Scientist: The target is a redoxin domain protein from Acidobacteriota: MLVGAAAAADRQAVRADLQPPAERKAAPEFALRDSSGRSVSLKKFRGKVVLLDFWALWCHGCKEEIPWFVEFQRKYGSKGLTVVGVSLDEEGWKVVRPFLAKASIPYRILLGNEATAKKYGTENMPDAFLIDRHGRIAATYVGLVDRGNVEANLRTMLNAD

The starting minibinder is: NKKLSQEEKDQAAALKWHMKVVIDRIEEEVKDARKSGDKKALQAALTEMIKKYAEFKEKAKKFNQNKETAKILGDLLDKLRKIFN

Folding the sequences together gives this model.
């Protein structure tokens, strides 16, 4: 079997090309709380390549991506990648915190809100953004990402100075 | 009424999220078009709102007509009535 998952990933998988630096737009700023209540802003990550992932527990495609992003954080974190997950679960930490207690996620999870989703134009999930070291959006993924494409793009961004 | 499976609950939550975000965007487009007097933009936004209501109504049928889904659609209809009045 070509694997229903492989066929689904190919049909549903979203690829993106990196925008040339001159065409990139500043990523909308935010200040969102992590599970400890600490405020985390996008500006904190200047100098790093950011994989920003909008997700929710009710989103099956989002949960399929999490193991890939965990691997990316572990593999590329020391090279300047930071993965940031923004939960859009309306119930907030009530549902997200138990999930995190069971999951081994080495990257930051922040609780999002409607205003932040609106700034990024997120009307469905999953949505992911590659943000360069200057805080500009280099690629947008609307839907389940093509894992290989995301990895190739983030490696290119990490090698760019 | 029937109890929803977890998968059906997840799909209803996804629809609810999508509806709220899309409706809020279109409402802002209507507000901006009225403020600027852009009649073409206003007509486009209102047309999209009507189209999205029909689309959301059809999608909601797939998840069994529970009270949460019916409330979301009813709230959308109320918003449409406010916009046209």
């Amino acid at each position: 079997m070509l694997v229903g998952a492989a066929a689904a990933a190919d049909r549903q998988a979203v690829r993106a090309d990196l925008q040339p630096p001159a065409e990139r737009k500043a990523a909308p700023e935010f200040a969102l709380r992590d599970s400890s209540g600490r405020s985390v802003s996008l500006k904190k990550f200047r100098g790093k390549v950011v994989l920003l992932d909008f997700w929710a527990l009710w989103c099956h495609g989002c949960k399929e991506e999490i193991p890939w992003f965990v691997e990316f954080q572990r593999k590329y974190g020391s090279k300047g990648l930071t993965v940031v997950g923004v939960s859009l679960d309306e119930e907030g930490w009530k549902v997200v915190r138990p999930f995190l207690a069971k999951a081994s996620i080495p990257y930051r999870i922040l609780l999002g809100n409607e205003a932040t989703a609106k700034k990024y134009g997120t009307e469905n999930m999953p949505d992911a953004f590659l943000i360069d070291r200057h805080g500009r959006i280099a690629a947008t993924y609307v839907g389940l990402v093509d894992r290989g494409n995301v990895e190739a793009n983030l490696r290119t961004m990490l090698n760019a100075d | 009424n029937k109890k929803l499976s977890q998968e059906e609950k997840d799909q209803a939550a996804a629809l609810k999220w999508h509806m709220k975000v899309v409706i809020d965007r279109i409402e802002e487009e209507v507000k901006d078009a009225r403020k600027s007097g852009d009649k073409k933009a206003l007509q486009a936004a209102l047309t999209e709102m009507i189209k999205k209501y029909a689309e959301f109504k059809e999608k909601a049928k797939k998840f069994n007509q529970n009270k949460e889904t019916a409330k979301i659609l009813g709230d959308l209809l109320d918003k449409l009535r406010k916009i046209f009045n």

Colleague: All structures and outcomes here are computed predictions, not measurements, and real binding may differ.

Scientist: The first round is H18Y. Is binding to the target preserved in this variant?

Colleague: No, predicted binding is greatly reduced. The binder's His18, on its first helix, rests against the target's Glu123 and Asn124 and hydrogen bonds to the backbone of Glu123. With tyrosine, the binder cannot be placed reliably. The larger ring may not fit beside that loop. The starting design remains our template, the best design so far.

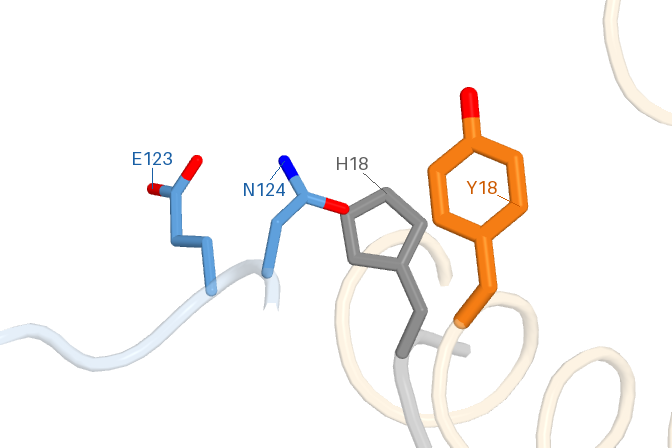
H18Y beside target Glu123 and Asn124, with the old side chain gray, the new one orange and target residues blue. Only one of the repeated predictions is pictured each time, with dashes for its possible hydrogen bonds; only those that persist from model to model count as bonds in the text.

Scientist: True or false: the H18Q variant and the template bind the target about equally.

Colleague: True, as modelled. Glutamine gives up histidine's packing and its hydrogen bond to the target's Glu123 backbone, but forms a hydrogen bond to neighbouring Asn124. One polar contact seems to stand in for another. The template keeps His18.

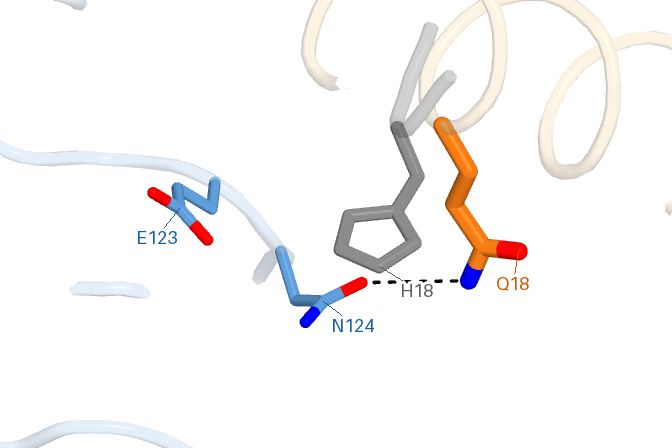
H18Q beside target Glu123 and Asn124.

Scientist: Does K20Y make this binder stickier to the target?

Colleague: No, it is predicted to be far less sticky. Lys20, on the binder's first helix, forms a salt bridge with Glu90 in a target loop. The tyrosine variant has no dependable bound arrangement. Replacing a flexible, positive side chain with a neutral ring probably suits that acidic spot poorly, and Lys20 stays.

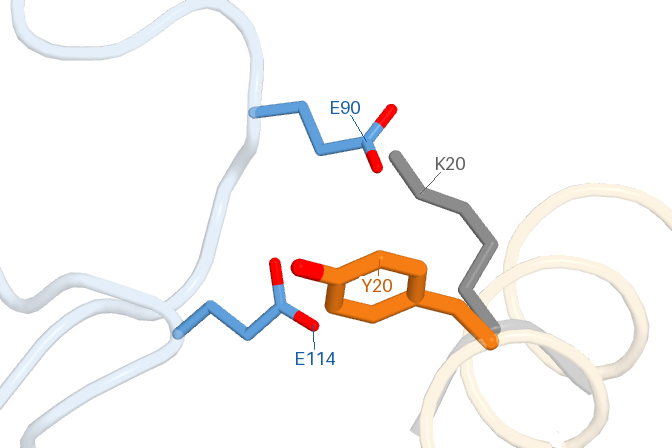
K20Y laid onto the template's pose, with target Glu90 and Glu114.

Scientist: Predict the consequence of W17F for target engagement.

Colleague: Probably stronger engagement. The binder's Trp17, on the same helix, lies against the target's Trp58, Leu88, Ala117 and Met125. Phenylalanine loses Ala117, keeps the others and adds Glu123 and Asn124. The binder's Asp10 also gains packing and a hydrogen bond with the target's His60. The smaller ring may let the helix settle better on this largely hydrophobic patch. W17F enters the template.

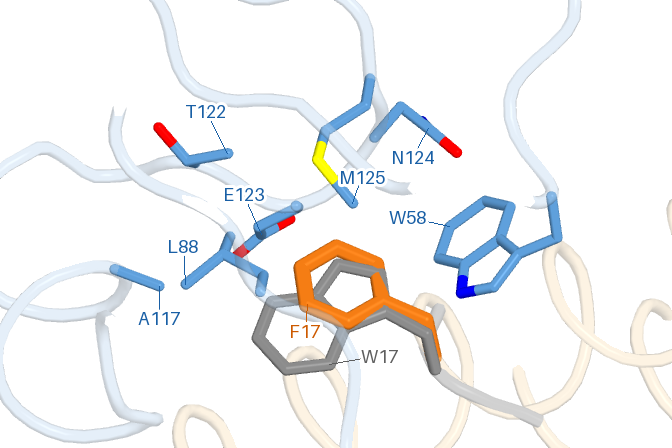
W17F among target Trp58, Leu88, Ala117, Glu123, Asn124 and Met125.

Scientist: Is binding preserved with the R34K mutation?

Colleague: Yes, essentially preserved in the prediction. Position 34 lies farther along the binder's first helix, where neither arginine nor lysine makes lasting contact with the target. The charge is also unchanged, so a neutral result makes sense. The template keeps Arg34.

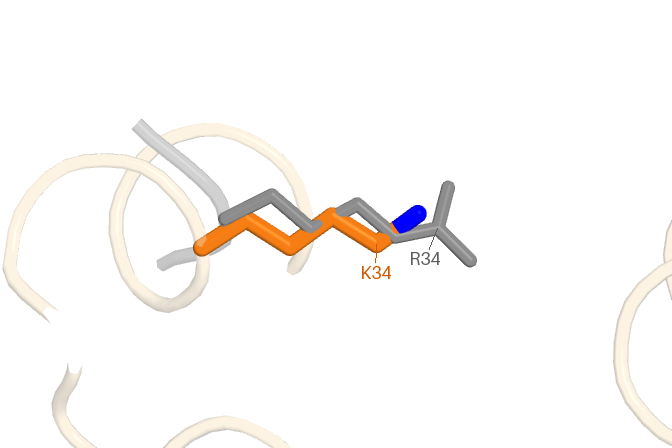
R34K, with no target residue close enough to be drawn.

Scientist: Suppose I claim that the A14G variant and the template bind about equally. True or false?

Colleague: False; the variant is predicted to bind better. The binder's Ala14, on the first helix, sits against the target's Trp58, whereas glycine only grazes it. The binder's Phe17 also loses contact with the target's Asn124. These losses don't explain the gain, and glycine usually makes a helix less stable. Still, A14G joins W17F in the template.

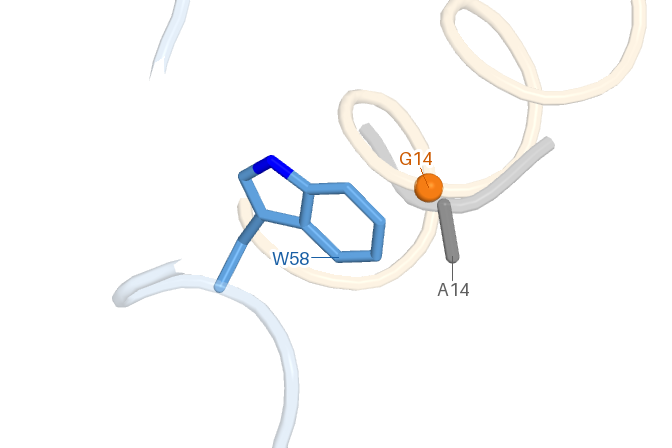
A14G beside target Trp58.

Scientist: Does F17H make the binder stickier?

Colleague: No, much less sticky, according to the model. The binder's Phe17 nestles among the target's Trp58, Leu88, Glu123 and Met125, while the histidine variant finds no convincing placement. Histidine is aromatic too, but its polar nitrogens are probably costly to bury among mostly oily neighbours. Phe17 stays.

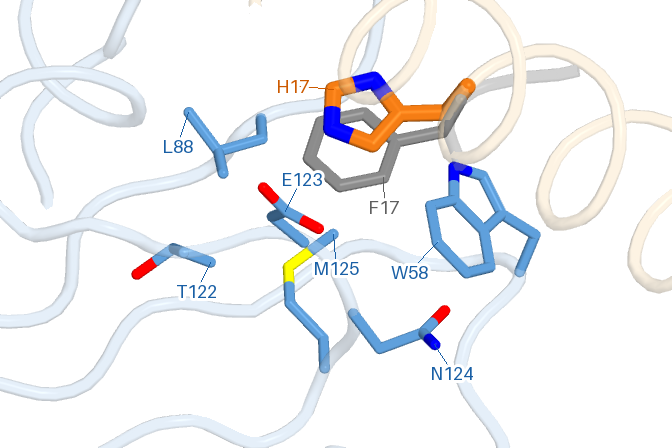
F17H laid onto the template's pose, with target Trp58, Leu88, Glu123 and Met125.

Scientist: What do you predict for target engagement with D24L?

Colleague: Probably stronger engagement. Asp24, on the binder's first helix, has a salt bridge to the target's Lys118. Leucine instead packs against both Glu114 and Lys118 on a target helix. The binder's Phe17 now reaches the target's Glu114 and Ala117, and the binder's Val21 also meets Glu114, although its Lys20 loses a salt bridge to that residue.

Leucine plausibly covers the hydrocarbon stems of those charged target side chains while removing a negative charge near Glu114. D24L is carried forward.

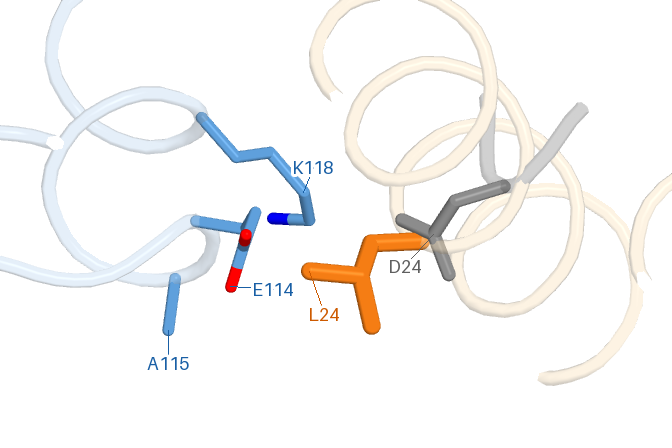
D24L beside target Glu114, Ala115 and Lys118.

Scientist: This round brings R25H. Is binding preserved?

Colleague: No, it's predicted to be reduced. Arg25, the next residue along the binder's helix, forms a salt bridge with the target's Glu123. Histidine loses that and only brushes the target's Lys118. Being shorter and mostly uncharged, it probably cannot replace the charge pairing. The template keeps Arg25.

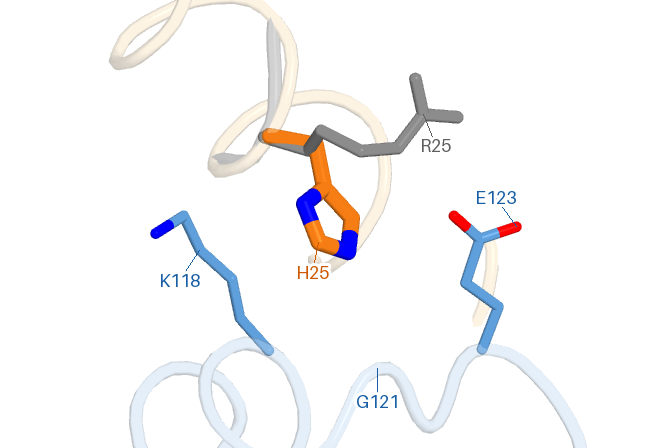
R25H with target Lys118, Gly121 and Glu123.

Scientist: True or false: the L24F variant and the template bind about equally.

Colleague: False; the variant's computed binding is far worse. Phenylalanine retains leucine's contacts with the target's Glu114 and Lys118 and adds Ala115. Elsewhere, the binder's Lys20 regains its salt bridge to Glu114, but its Phe17 comes away from Glu114 and its Val21 from Lys118. The bulky ring may prop its neighbours off the target helix, so hydrophobicity alone seems insufficient. Leu24 stays.

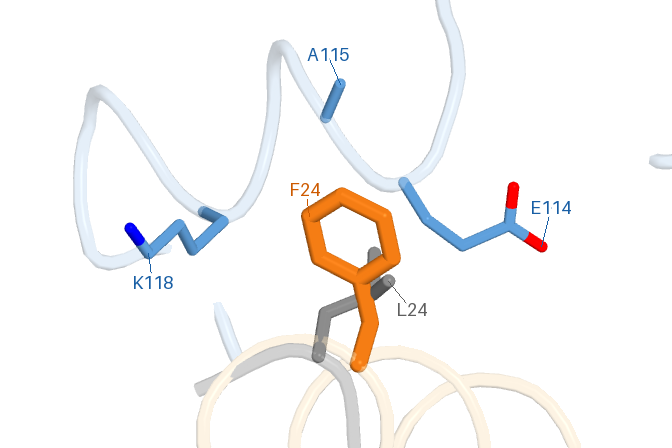
L24F beside target Glu114, Ala115 and Lys118.

Scientist: Is the binder any stickier with E28D?

Colleague: No, it is expected to be about equally sticky. Glu28, a turn farther along the binder's helix, leans on the target's Lys118 and forms a salt bridge with it. The shorter aspartate keeps the bridge without the packing, suggesting that this packing adds little. The template retains Glu28.

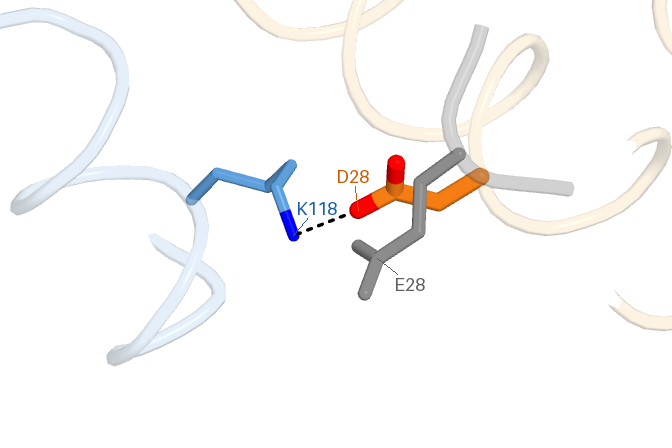
E28D beside target Lys118.

Scientist: Predict the consequence of H18Q for engagement, this time on the current template.

Colleague: Probably no change. Here the binder's His18 rests on the target's Glu123 and Asn124, while glutamine scarcely reaches Glu123. The binder's Arg25 picks up packing against the target's Lys118. Since glutamine is tolerated in both backgrounds, histidine's particular contacts appear dispensable, though His18 remains in the template.

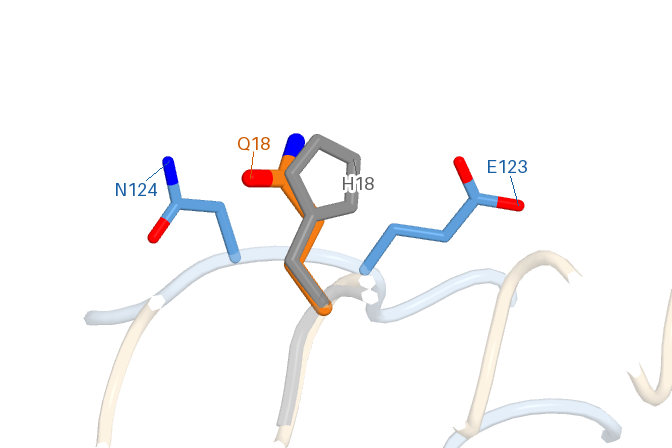
H18Q with target Glu123 and Asn124.

Scientist: Is binding preserved in the D10S variant?

Colleague: No, predicted binding falls sharply. In this template, Asp10, early in the binder's first helix, lies against the target's Trp58. Serine hydrogen bonds to that residue's backbone instead. The binder's His18 also gains a hydrogen bond to the backbone of the target's Glu123, and the binder's Val22 gains packing with Glu123. These contacts don't account for so large a drop. Asp10 stays.

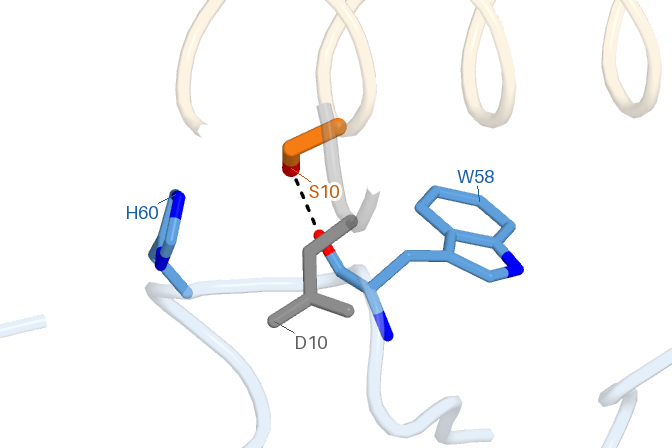
D10S with target Trp58 and His60.

Scientist: My claim for this round is that the R25Y variant binds about as well as the template. True or false?

Colleague: False; it is modelled to bind far worse. Tyrosine hydrogen bonds to the backbone of the target's Lys118 and Gly121 and lies against Lys118 and Glu123, but arginine's salt bridge to Glu123 is gone. Together with R25H, this suggests that the positive charge matters more than the added contacts. Arg25 is kept.

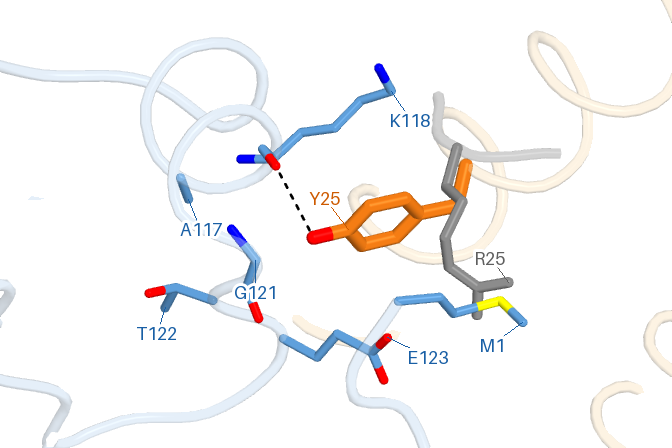
R25Y among target Ala117, Lys118, Gly121, Thr122 and Glu123.

Scientist: Does the F17L mutation make the binder stickier?

Colleague: No, about equally sticky in the prediction. The binder's Phe17 touches the target's Trp58, Leu88, Glu114, Ala117, Glu123 and Met125. Leucine keeps only Trp58 and Leu88, while the binder's Lys20 gains a salt bridge to the target's Glu114. Nonpolar contact with Trp58 and Leu88 may be what matters most, with no ring required. The template keeps Phe17.

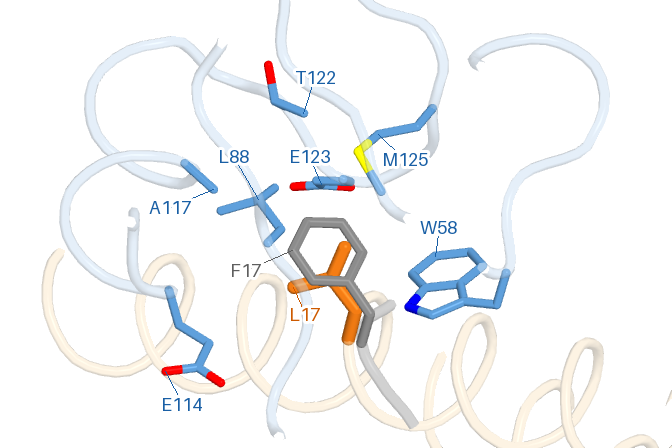
F17L among target Trp58, Leu88, Glu114, Ala117, Glu123 and Met125.

Scientist: What should F17N do to target engagement?

Colleague: Probably weaken it greatly. The binder is modelled in a different pose, and of phenylalanine's partners on the target, asparagine retains only Trp58. Asparagine is close to leucine in size but polar, so, as with histidine, polarity is the likely problem. The template is unchanged.

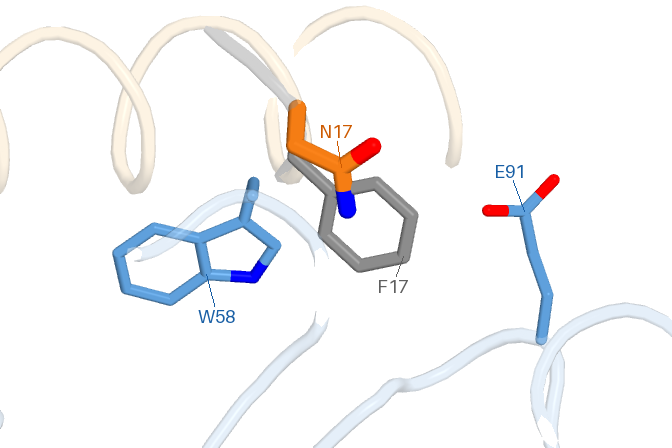
F17N with target Trp58 and Glu91, the template binder laid onto the variant's pose.

Scientist: Is binding to the target preserved in the G14E variant?

Colleague: Yes, predicted binding is essentially preserved. The binder's Gly14 only skims the target's Trp58, whereas glutamate rests against it. There seems to be room for a longer side chain here, but the added contact brings no clear benefit. The template keeps Gly14.

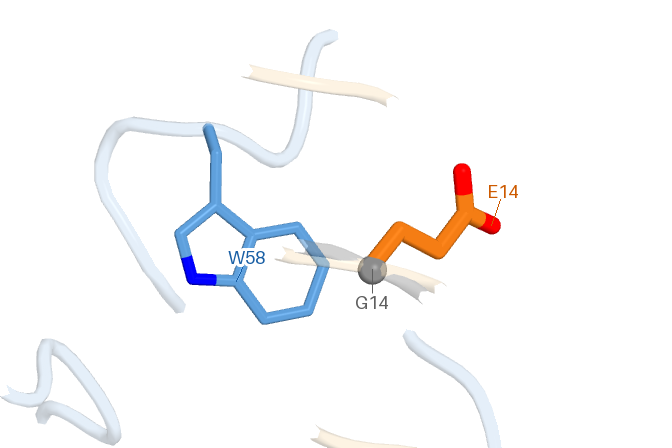
G14E beside target Trp58.

Scientist: Which design ranks best overall?

Colleague: The one carrying W17F, A14G and D24L. It is predicted to bind far better than the start, with a confidently modelled interface. Its sequence is: NKKLSQEEKDQAAGLKFHMKVVILRIEEEVKDARKSGDKKALQAALTEMIKKYAEFKEKAKKFNQNKETAKILGDLLDKLRKIFN

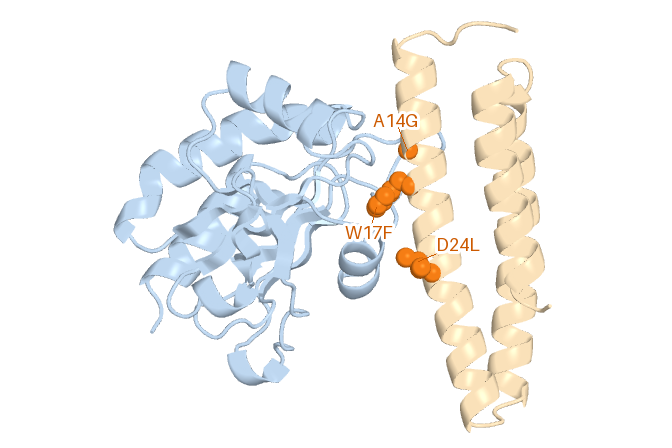
The whole final complex, with the target pale blue, the binder pale orange and the W17F, A14G and D24L positions as orange spheres.

Scientist: So what does this target want from a binder?

Colleague: The predictions favor one helix face with a hydrophobic centre and well-placed charges around it. At binder position 17, they favor phenylalanine or leucine against the target's Trp58 and Leu88. At position 24, leucine suits the target's Glu114 and Lys118, with the binder's Val21 packing alongside.

Around that centre, they favor keeping the binder's Lys20 and Arg25 positive, paired with the target's Glu90 and Glu123 respectively, and its Asp10 beside Trp58. The binder's Ala13 also touches Trp58 and its Lys16 pairs with Glu90, though neither is varied here.

Other binder positions allow a choice: either acid at 28 opposite the target's Lys118, and histidine or glutamine at 18. At 14, glycine outranks alanine, yet glutamate does about as well as glycine, so small size seems not to be the requirement.

Scientist: And what should a designer avoid?

Colleague: The predictions disfavor polar residues at binder position 17, large rings at 18 and 24, serine at 10, and trading the positive charge at 20 or 25 for an aromatic side chain, even one that makes new contacts.